Biochemist: The target is the mRNA interferase RelE/StbE from Actinopolyspora: MARYFIRWVDVAEDAYYKLPPKQQKAVDKRMDQIAENPRDGSSYDKSTDRWTTTADNGTIMIVFALHNETLRITILRLF

The starting antibody Fv, with heavy (HC) and light (LC) chains each numbered sequentially, is: VH: QVQLQESGPGLVKPSQTLSLTCTVSAYSITSGHSWNWIRQHPGKGLEWIGYISSSGNTNYNPSLKSRVTISRDTSKNQFSLKLSSVTAADTAVYYCARALTRPRTDSWGQGTTLTVSS VL: DIQMTQSPSSLSASVGDRVTITCRASQNVFNSLAWYQQKPGKVPKPLIYSSKYLASGVPSRFSGSGSGTDFTLTISSLQPEDVATYFCHQYDNRPSTFGAGTKLELK

In silico complex, binder last:
Amino acid sequence: MARYFIRWVDVAEDAYYKLPPKQQKAVDKRMDQIAENPRDGSSYDKSTDRWTTTADNGTIMIVFALHNETLRITILRLF
Amino acid sequence: QVQLQESGPGLVKPSQTLSLTCTVSAYSITSGHSWNWIRQHPGKGLEWIGYISSSGNTNYNPSLKSRVTISRDTSKNQFSLKLSSVTAADTAVYYCARALTRPRTDSWGQGTTLTVSS
Amino acid sequence: DIQMTQSPSSLSASVGDRVTITCRASQNVFNSLAWYQQKPGKVPKPLIYSSKYLASGVPSRFSGSGSGTDFTLTISSLQPEDVATYFCHQYDNRPSTFGAGTKLELK
Repeated sequence: MARYFIRWVDVAEDAYYKLPPKQQKAVDKRMDQIAENPRDGSSYDKSTDRWTTTADNGTIMIVFALHNETLRITILRLF
Repeated sequence: QVQLQESGPGLVKPSQTLSLTCTVSAYSITSGHSWNWIRQHPGKGLEWIGYISSSGNTNYNPSLKSRVTISRDTSKNQFSLKLSSVTAADTAVYYCARALTRPRTDSWGQGTTLTVSS
Repeated sequence: DIQMTQSPSSLSASVGDRVTITCRASQNVFNSLAWYQQKPGKVPKPLIYSSKYLASGVPSRFSGSGSGTDFTLTISSLQPEDVATYFCHQYDNRPSTFGAGTKLELK
């Protein structure tokens, strides 16, 4: 289908740049996957309207918002 | 480290179709990211043309969409630009580039000059 | 389309000078702003992503700041090899768009 645009909030991007290079690459790979198919391998929390996925074999958790009407993903937290 | 190299004719006559190819090495174009064409017109700076993603999805600059087709040959690890009905305004240096999940480009080809002239 | 306005269009500076180049977006692009360096006869090279993060291999004399609509690239102490044209690039919204560039020359 269409590829989503990914936007990072400051706190999430700061956390990304603090990761070692290997983990940054793992996050880049997962970001590429959710840009093509955001729901695949992701969990939805109805109460917050937030999505969660993981990278680096589950060692990194990524929280994002999904905006289908504008084809945008906003990365909110990385931990 | 990924490497990109453009190839194409250099000179094209008005109304013809430009065809450029980007050969990618050290990274499979089906393994990830987006595979972009960007041009640099004298006096206008840089302009994003469009991409083909690792899954084959395309997206084009609306200003060029009616004349642009981006395609790929995965067996050769190549992606290509076709721009139809060229005019002198299409004279530019054309770059291919890899971009990550938001279109921040991390690798550029060397560029190839296209001149549209009678 | 988001218009990116760079200023100045050109400038001359001496080795060791602090150089500041600005970029203004016609609407909020959040932190999705990159800076590229293009030396004469060469391809653009990434300098900064996300307004403030240095790309790999970029000297620490380069820094970026700003968010929203107003962004700044700073060279703390100009070196001769920094003679180039500098472009800003927003990638928050399609189509991604570039500033017209700032040509930096030595005095």

Where does it sit?

Structural biologist: Across the target's helices and strands. HC loops meet target Asp32 and Glu36, and HC Thr101 rests on target Ile6 and Met31. LC loops reach the target's acidic Asp10, Glu13 and Asp14 and its basic Arg7 and Arg72. All structures and binding effects here are computed, not measured, and may be mistaken.

Biochemist: What happens with HC Arg102 to His, LC Tyr53 to Ser and LC Tyr91 to Lys?

Structural biologist: This mutant badly underperforms the start in silico, so the start remains our template. In CDR-H3, His102 trades a salt bridge with target Glu13 for hydrogen bonds to target Tyr16, Tyr17 and Asp28. In CDR-L2, the small serine loses all of tyrosine's contacts with target Glu13, Asp14 and Tyr17. Uncovering that helix may be costly, though the pose also shifts.

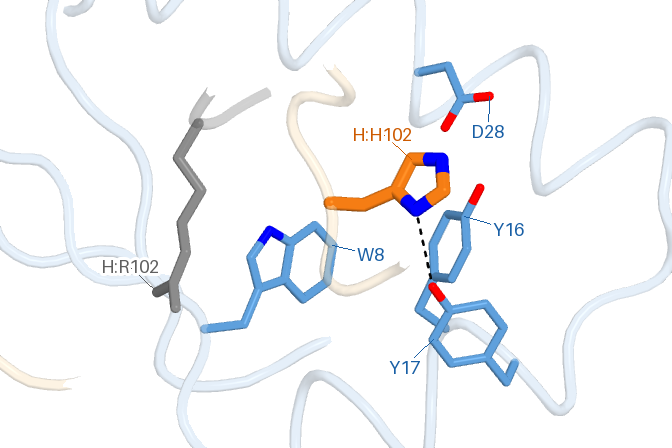
HC Arg102 to His, old binder overlaid on the new pose, with the old side chain gray, the new orange, and target Trp8, Tyr16, Tyr17 and Asp28 blue. Throughout, dashed lines are the polar contacts of just the one model drawn; a bond that most other predictions lack is treated as absent in the text.

Biochemist: And HC Ser31 to Gly, HC Ser54 to Gly, LC Phe30 to Tyr and LC Arg94 to Pro?

Structural biologist: Together they are predicted to boost binding, and become the template. Pro94 in CDR-L3 stays against target Phe5 but gives up a hydrogen bond to the target's Arg3 backbone. Tyr30 covers target Arg7 as phenylalanine does, and the serines have little contact to lose. Proline may steady its loop, but the contacts don't explain the gain.

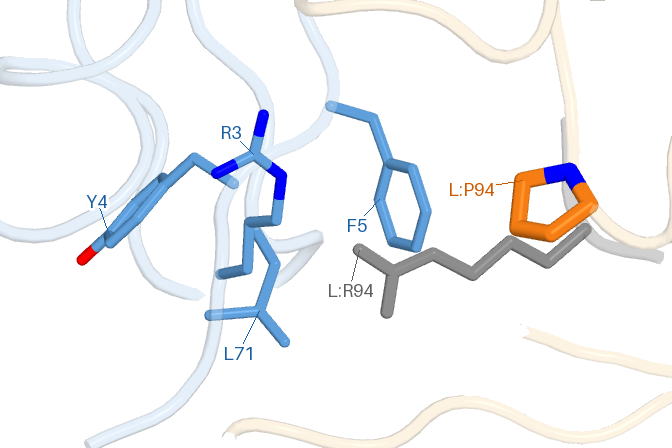
LC Arg94 to Pro beside target Arg3, Tyr4, Phe5 and Leu71.

Biochemist: What about HC Gly32 to Asn, LC Asn31 to Gly and LC Asp92 to Glu?

Structural biologist: That is a much poorer predicted binder. Glu92 preserves the salt bridges to target Arg7 and Arg72, whereas Gly31 in CDR-L1 loses hydrogen bonds to target Trp8, Asp10 and Glu13. That loss may contribute, or CDR-H1 may need the flexibility of Gly32.

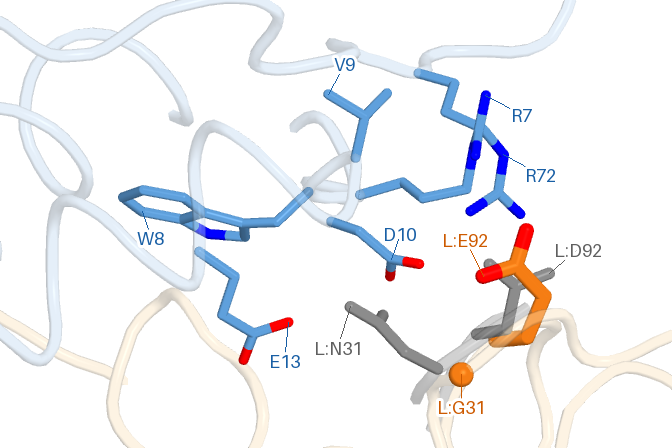
LC Asp92 to Glu and Asn31 to Gly near target Arg7, Asp10, Glu13 and Arg72.

Biochemist: How about HC Tyr51 to Gln, HC Leu100 to Val and LC Tyr30 to Trp?

Structural biologist: It underperforms in silico. Trp30 still lies against target Arg7, but Gln51 in CDR-H2 only grazes target Arg3, and HC Thr101 leaves target Ile6. An aromatic ring probably offers that arginine a better surface.

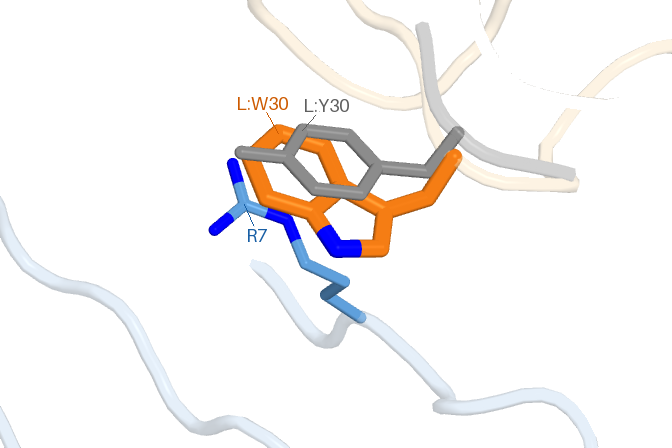
LC Tyr30 to Trp beside target Arg7.

Biochemist: And HC Ser34 to Asp and Ser53 to Arg, with LC Tyr30 to Trp?

Structural biologist: They are predicted to diminish binding sharply. In CDR-H2, Arg53 turns a hydrogen bond with target Glu36 into a salt bridge, but both it and HC Tyr51 lose their packing against target Arg3. A long cation may fit poorly beside that arginine.

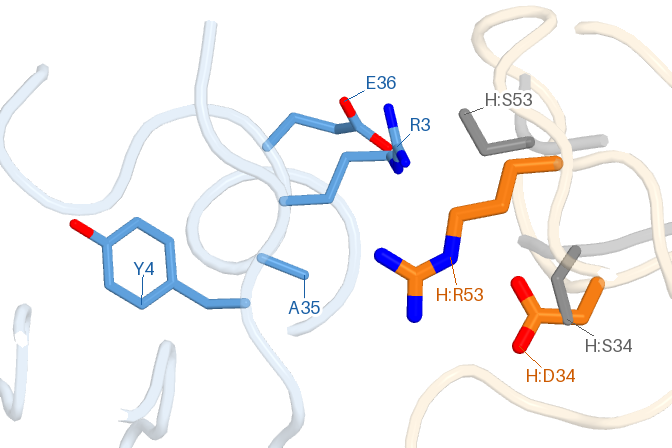
HC Ser53 to Arg and Ser34 to Asp near target Arg3 and Glu36.

Biochemist: What of HC Tyr51 to Ile, LC Ser50 to Gln and LC Pro94 to Val?

Structural biologist: By the model, this mutant is far less likely to bind. Gln50 and Val94 keep their respective target partners, Glu13 and Phe5. Ile51 scarcely reaches target Arg3, and HC Thr101 again leaves target Ile6, which fits a role for the missing ring without isolating it.

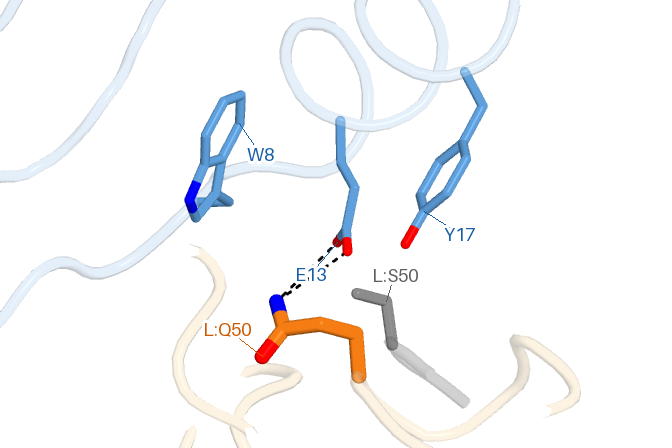
LC Ser50 to Gln with target Trp8, Glu13 and Tyr17.

Biochemist: Take HC Asn57 to Ile, HC Arg104 to Ile, LC Tyr30 to Glu and LC Lys52 to Asn.

Structural biologist: That underperforms heavily in silico. Ile57 in CDR-H2 touches target Met1, Ala2 and Glu36 but cannot make asparagine's hydrogen bonds. Glu30 gains a salt bridge to target Arg7, while Asn52 loses one to target Asp14. Putting a greasy side chain against a carboxylate may be part of the cost.

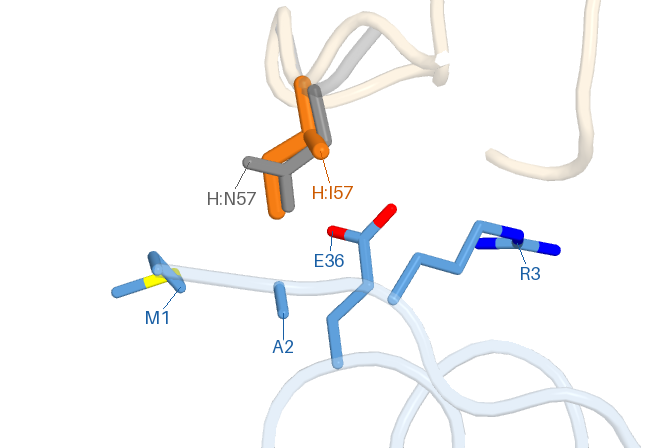
HC Asn57 to Ile beside target Met1, Ala2, Arg3 and Glu36.

Biochemist: And HC Leu100 to Phe, HC Arg102 to Asn and LC Asn93 to Ser?

Structural biologist: This is a better predicted binder, and all three carry forward. In CDR-H3, Phe100 presses against target Asp28, which leucine only brushes, so fuller packing may help. Asn102 stays on target Trp8 without the bridge to target Glu13, suggesting that bridge is dispensable. Ser93 remains peripheral.

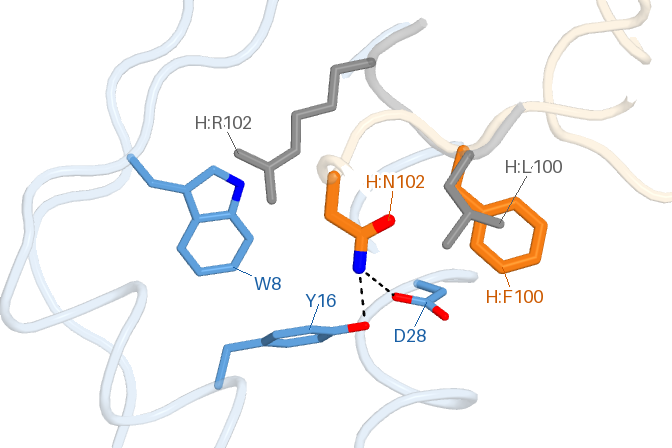
HC Arg102 to Asn and Leu100 to Phe near target Trp8, Tyr16 and Asp28, old binder overlaid on the new pose.

Biochemist: What about HC Asn57 to Ser, HC Thr101 to Leu and LC Tyr53 to Arg?

Structural biologist: They are predicted to diminish binding. Threonine nestles among target Ile6, Met31 and Asp32; leucine keeps only Met31, perhaps because its shape fits poorly. Ser57 drops the hydrogen bond to target Glu36. Arg53 forms a salt bridge with target Asp14, but LC Lys52 loses its own.

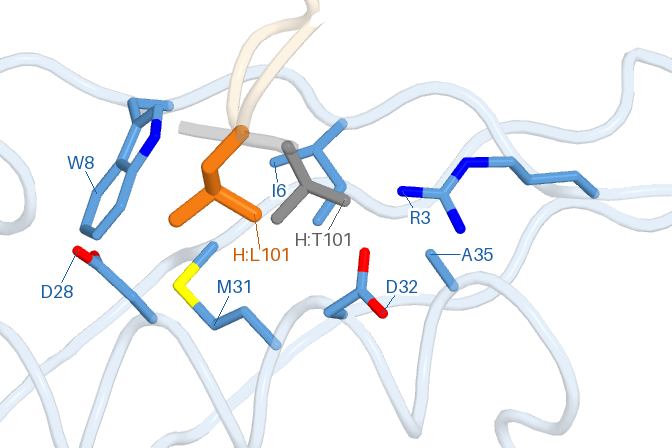
HC Thr101 to Leu among target Ile6, Met31 and Asp32.

Biochemist: And HC Asn102 to Met, with LC Ser50 to Lys, Tyr53 to Ile and Asp92 to Gln?

Structural biologist: The result is a far poorer predicted binder. The pose moves, and Lys50 pairs with target Asp10 and Glu13. However, Ile53 nearly lets go of that helix, and neutral Gln92 forfeits the bridges to target Arg7 and Arg72. Those losses plausibly outweigh the gains, including Met102 reaching target Tyr16.

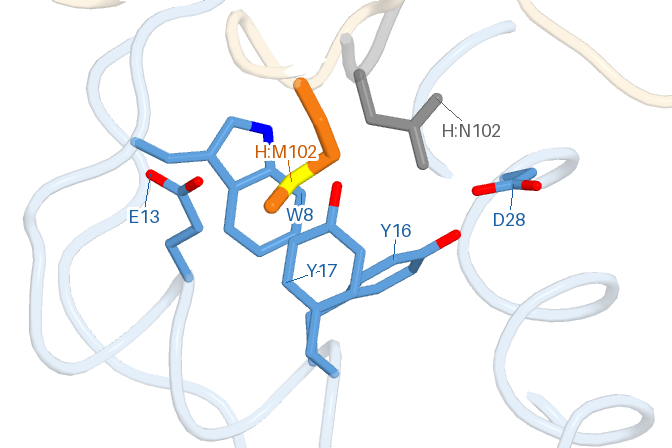
HC Asn102 to Met near target Trp8, Glu13 and Tyr16.

Biochemist: How do HC Ser53 to Asp, HC Asn59 to Arg and LC Ser93 to Tyr fare?

Structural biologist: They greatly underperform in silico. Asp53 pairs with target Arg3 but sits near target Glu36, which loses its hydrogen bond from HC Asn57. Repulsion between the acids is a likely cost, despite Arg59 settling against target Phe5.

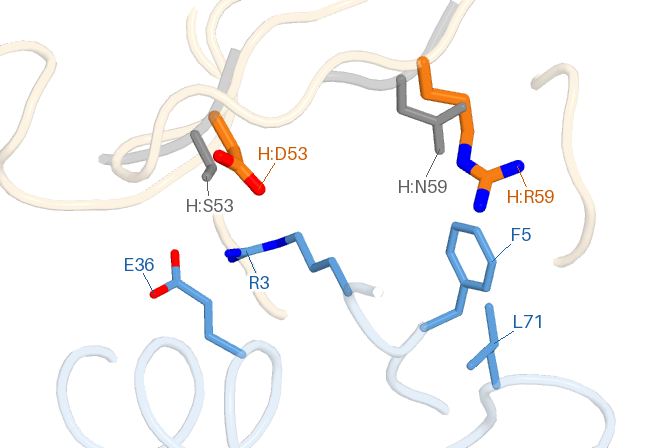
HC Ser53 to Asp and Asn59 to Arg near target Arg3, Phe5 and Glu36.

Biochemist: And HC Ser55 to Gln, LC Asn31 to Ser and LC Pro94 to Asn?

Structural biologist: Predicted binding is about unchanged, so the template stays. Gln55 swaps a hydrogen bond to target Glu36 for packing, Ser31 loses one to target Asp10, and Asn94 still meets target Phe5. Neither bond seems essential here.

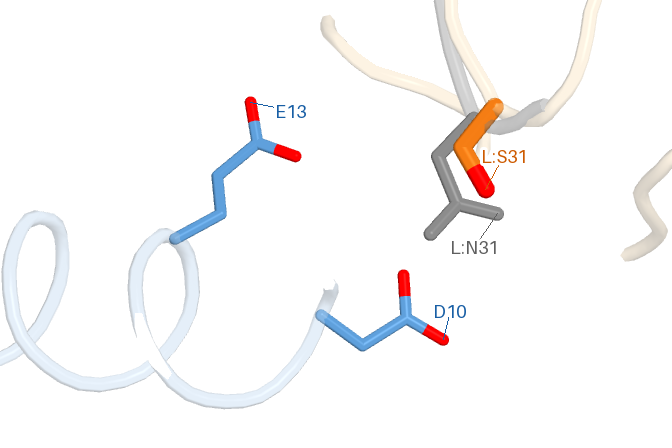
LC Asn31 to Ser beside target Asp10 and Glu13.

Biochemist: What of HC Phe100 to Met, HC Thr101 to Val and LC Tyr49 to Trp?

Structural biologist: This mutant roughly matches the template in silico and isn't kept. Met100 retains target Asp28, and framework Trp49 only skims target Tyr17. Valine, shaped like threonine, holds target Ile6, Met31 and Asp32, suggesting that shape matters more there than the hydroxyl.

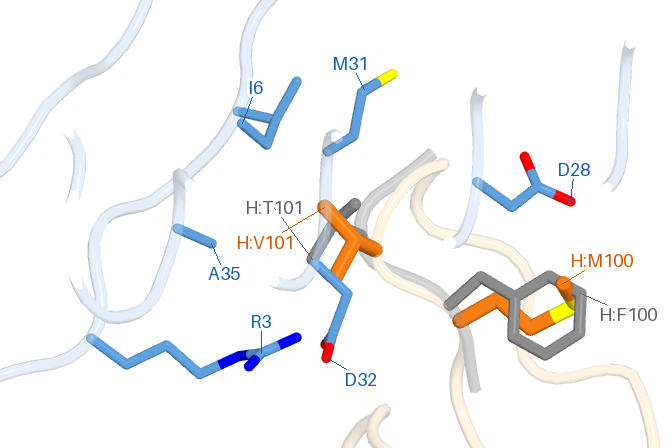
HC Thr101 to Val and Phe100 to Met among target Ile6, Asp28, Met31 and Asp32.

Biochemist: Take HC Tyr51 to Leu, Ser53 to Lys and Ser55 to His.

Structural biologist: By the model, that is much less likely to bind. No reliable pose emerges, so the new contacts are unknown. In the template these CDR-H2 residues engage target Arg3 and Glu36; losing the ring while enlarging both serines may spoil that fit.

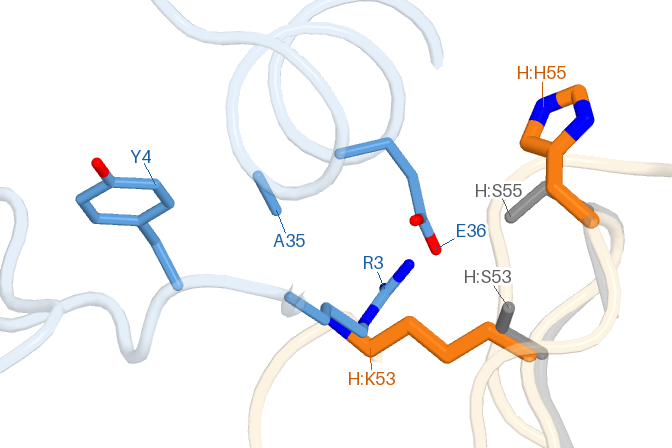
HC Ser53 to Lys and Ser55 to His, overlaid on the template's pose, near target Arg3 and Glu36.

Biochemist: And HC Gly32 to Val, HC Ser55 to Thr and LC Tyr53 to Pro?

Structural biologist: These are predicted to diminish binding greatly, and the model cannot place the antibody with confidence. Proline removes the aromatic ring that covers target Glu13, Asp14 and Tyr17 and might distort CDR-L2, while valine could strain CDR-H1.

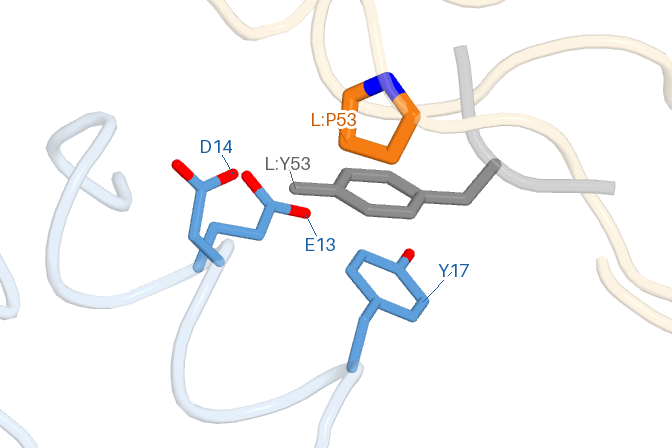
LC Tyr53 to Pro with target Glu13, Asp14 and Tyr17.

Biochemist: What about HC Asn57 to Ser, HC Pro103 to Gly and LC Tyr53 to Arg?

Structural biologist: This mutant outperforms the template in silico and replaces it. Where tyrosine offers packing and a hydrogen bond, Arg53 forms salt bridges with target Asp10, Glu13 and Asp14. Ser57 keeps the bond to target Glu36 but not to target Met1. The pose shifts, bringing CDR-H1 onto target Lys25, Asp28 and Lys29 and taking HC Tyr51 off target Arg3.

The same Ser57 and Arg53 underperform in silico alongside HC Leu101 and Pro103, so context matters. Gly103 makes no lasting contact, but loosening CDR-H3, keeping Thr101, or both may allow the new fit.

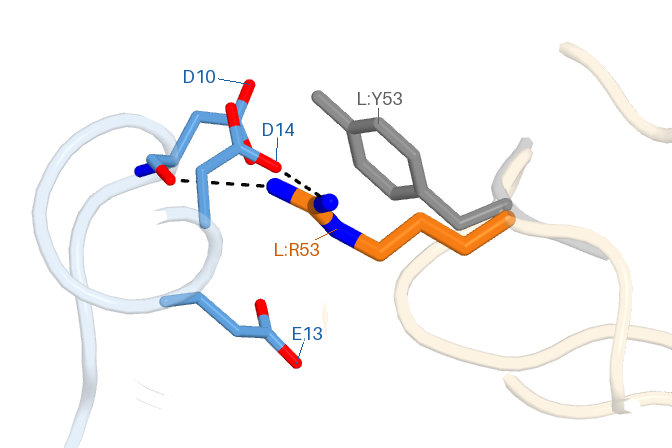
LC Tyr53 to Arg beside target Asp10, Glu13 and Asp14, old binder overlaid on the new pose.

Biochemist: Which design is best overall?

Structural biologist: That last mutant, a far better predicted binder than the start, with a confidently modelled interface: VH: QVQLQESGPGLVKPSQTLSLTCTVSAYSITGGHSWNWIRQHPGKGLEWIGYISGSGSTNYNPSLKSRVTISRDTSKNQFSLKLSSVTAADTAVYYCARAFTNGRTDSWGQGTTLTVSS VL: DIQMTQSPSSLSASVGDRVTITCRASQNVYNSLAWYQQKPGKVPKPLIYSSKRLASGVPSRFSGSGSGTDFTLTISSLQPEDVATYFCHQYDSPPSTFGAGTKLELK

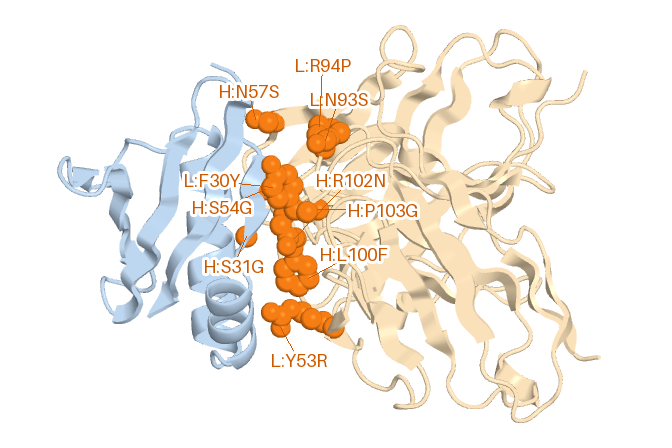
The final complex, target pale blue and binder pale orange, with side chains that differ from the start as orange spheres.

Biochemist: So what does this target want?

Structural biologist: The predictions favor complementary charges: LC Arg53 at the target's Asp10, Glu13 and Asp14, and LC Asp92 at its Arg7 and Arg72. They favor compact threonine or valine at HC 101, against target Ile6 and Met31. Around these, HC Asn102 meets target Trp8, LC Tyr30 covers target Arg7, and LC Pro94 rests on target Phe5. In the final pose, HC Phe100 lies against target Tyr16 and Tyr17, HC Tyr27 and His33 hydrogen-bond to target Asp28, and small polar serines at HC 53, 55 and 57 serve target Arg3 and Glu36.

They argue against either charge at HC 53, leucine at HC 101, replacing HC Gly32 or Tyr51, and serine, isoleucine or proline at LC 53. Since every mutant combines replacements, each single-position preference remains an inference.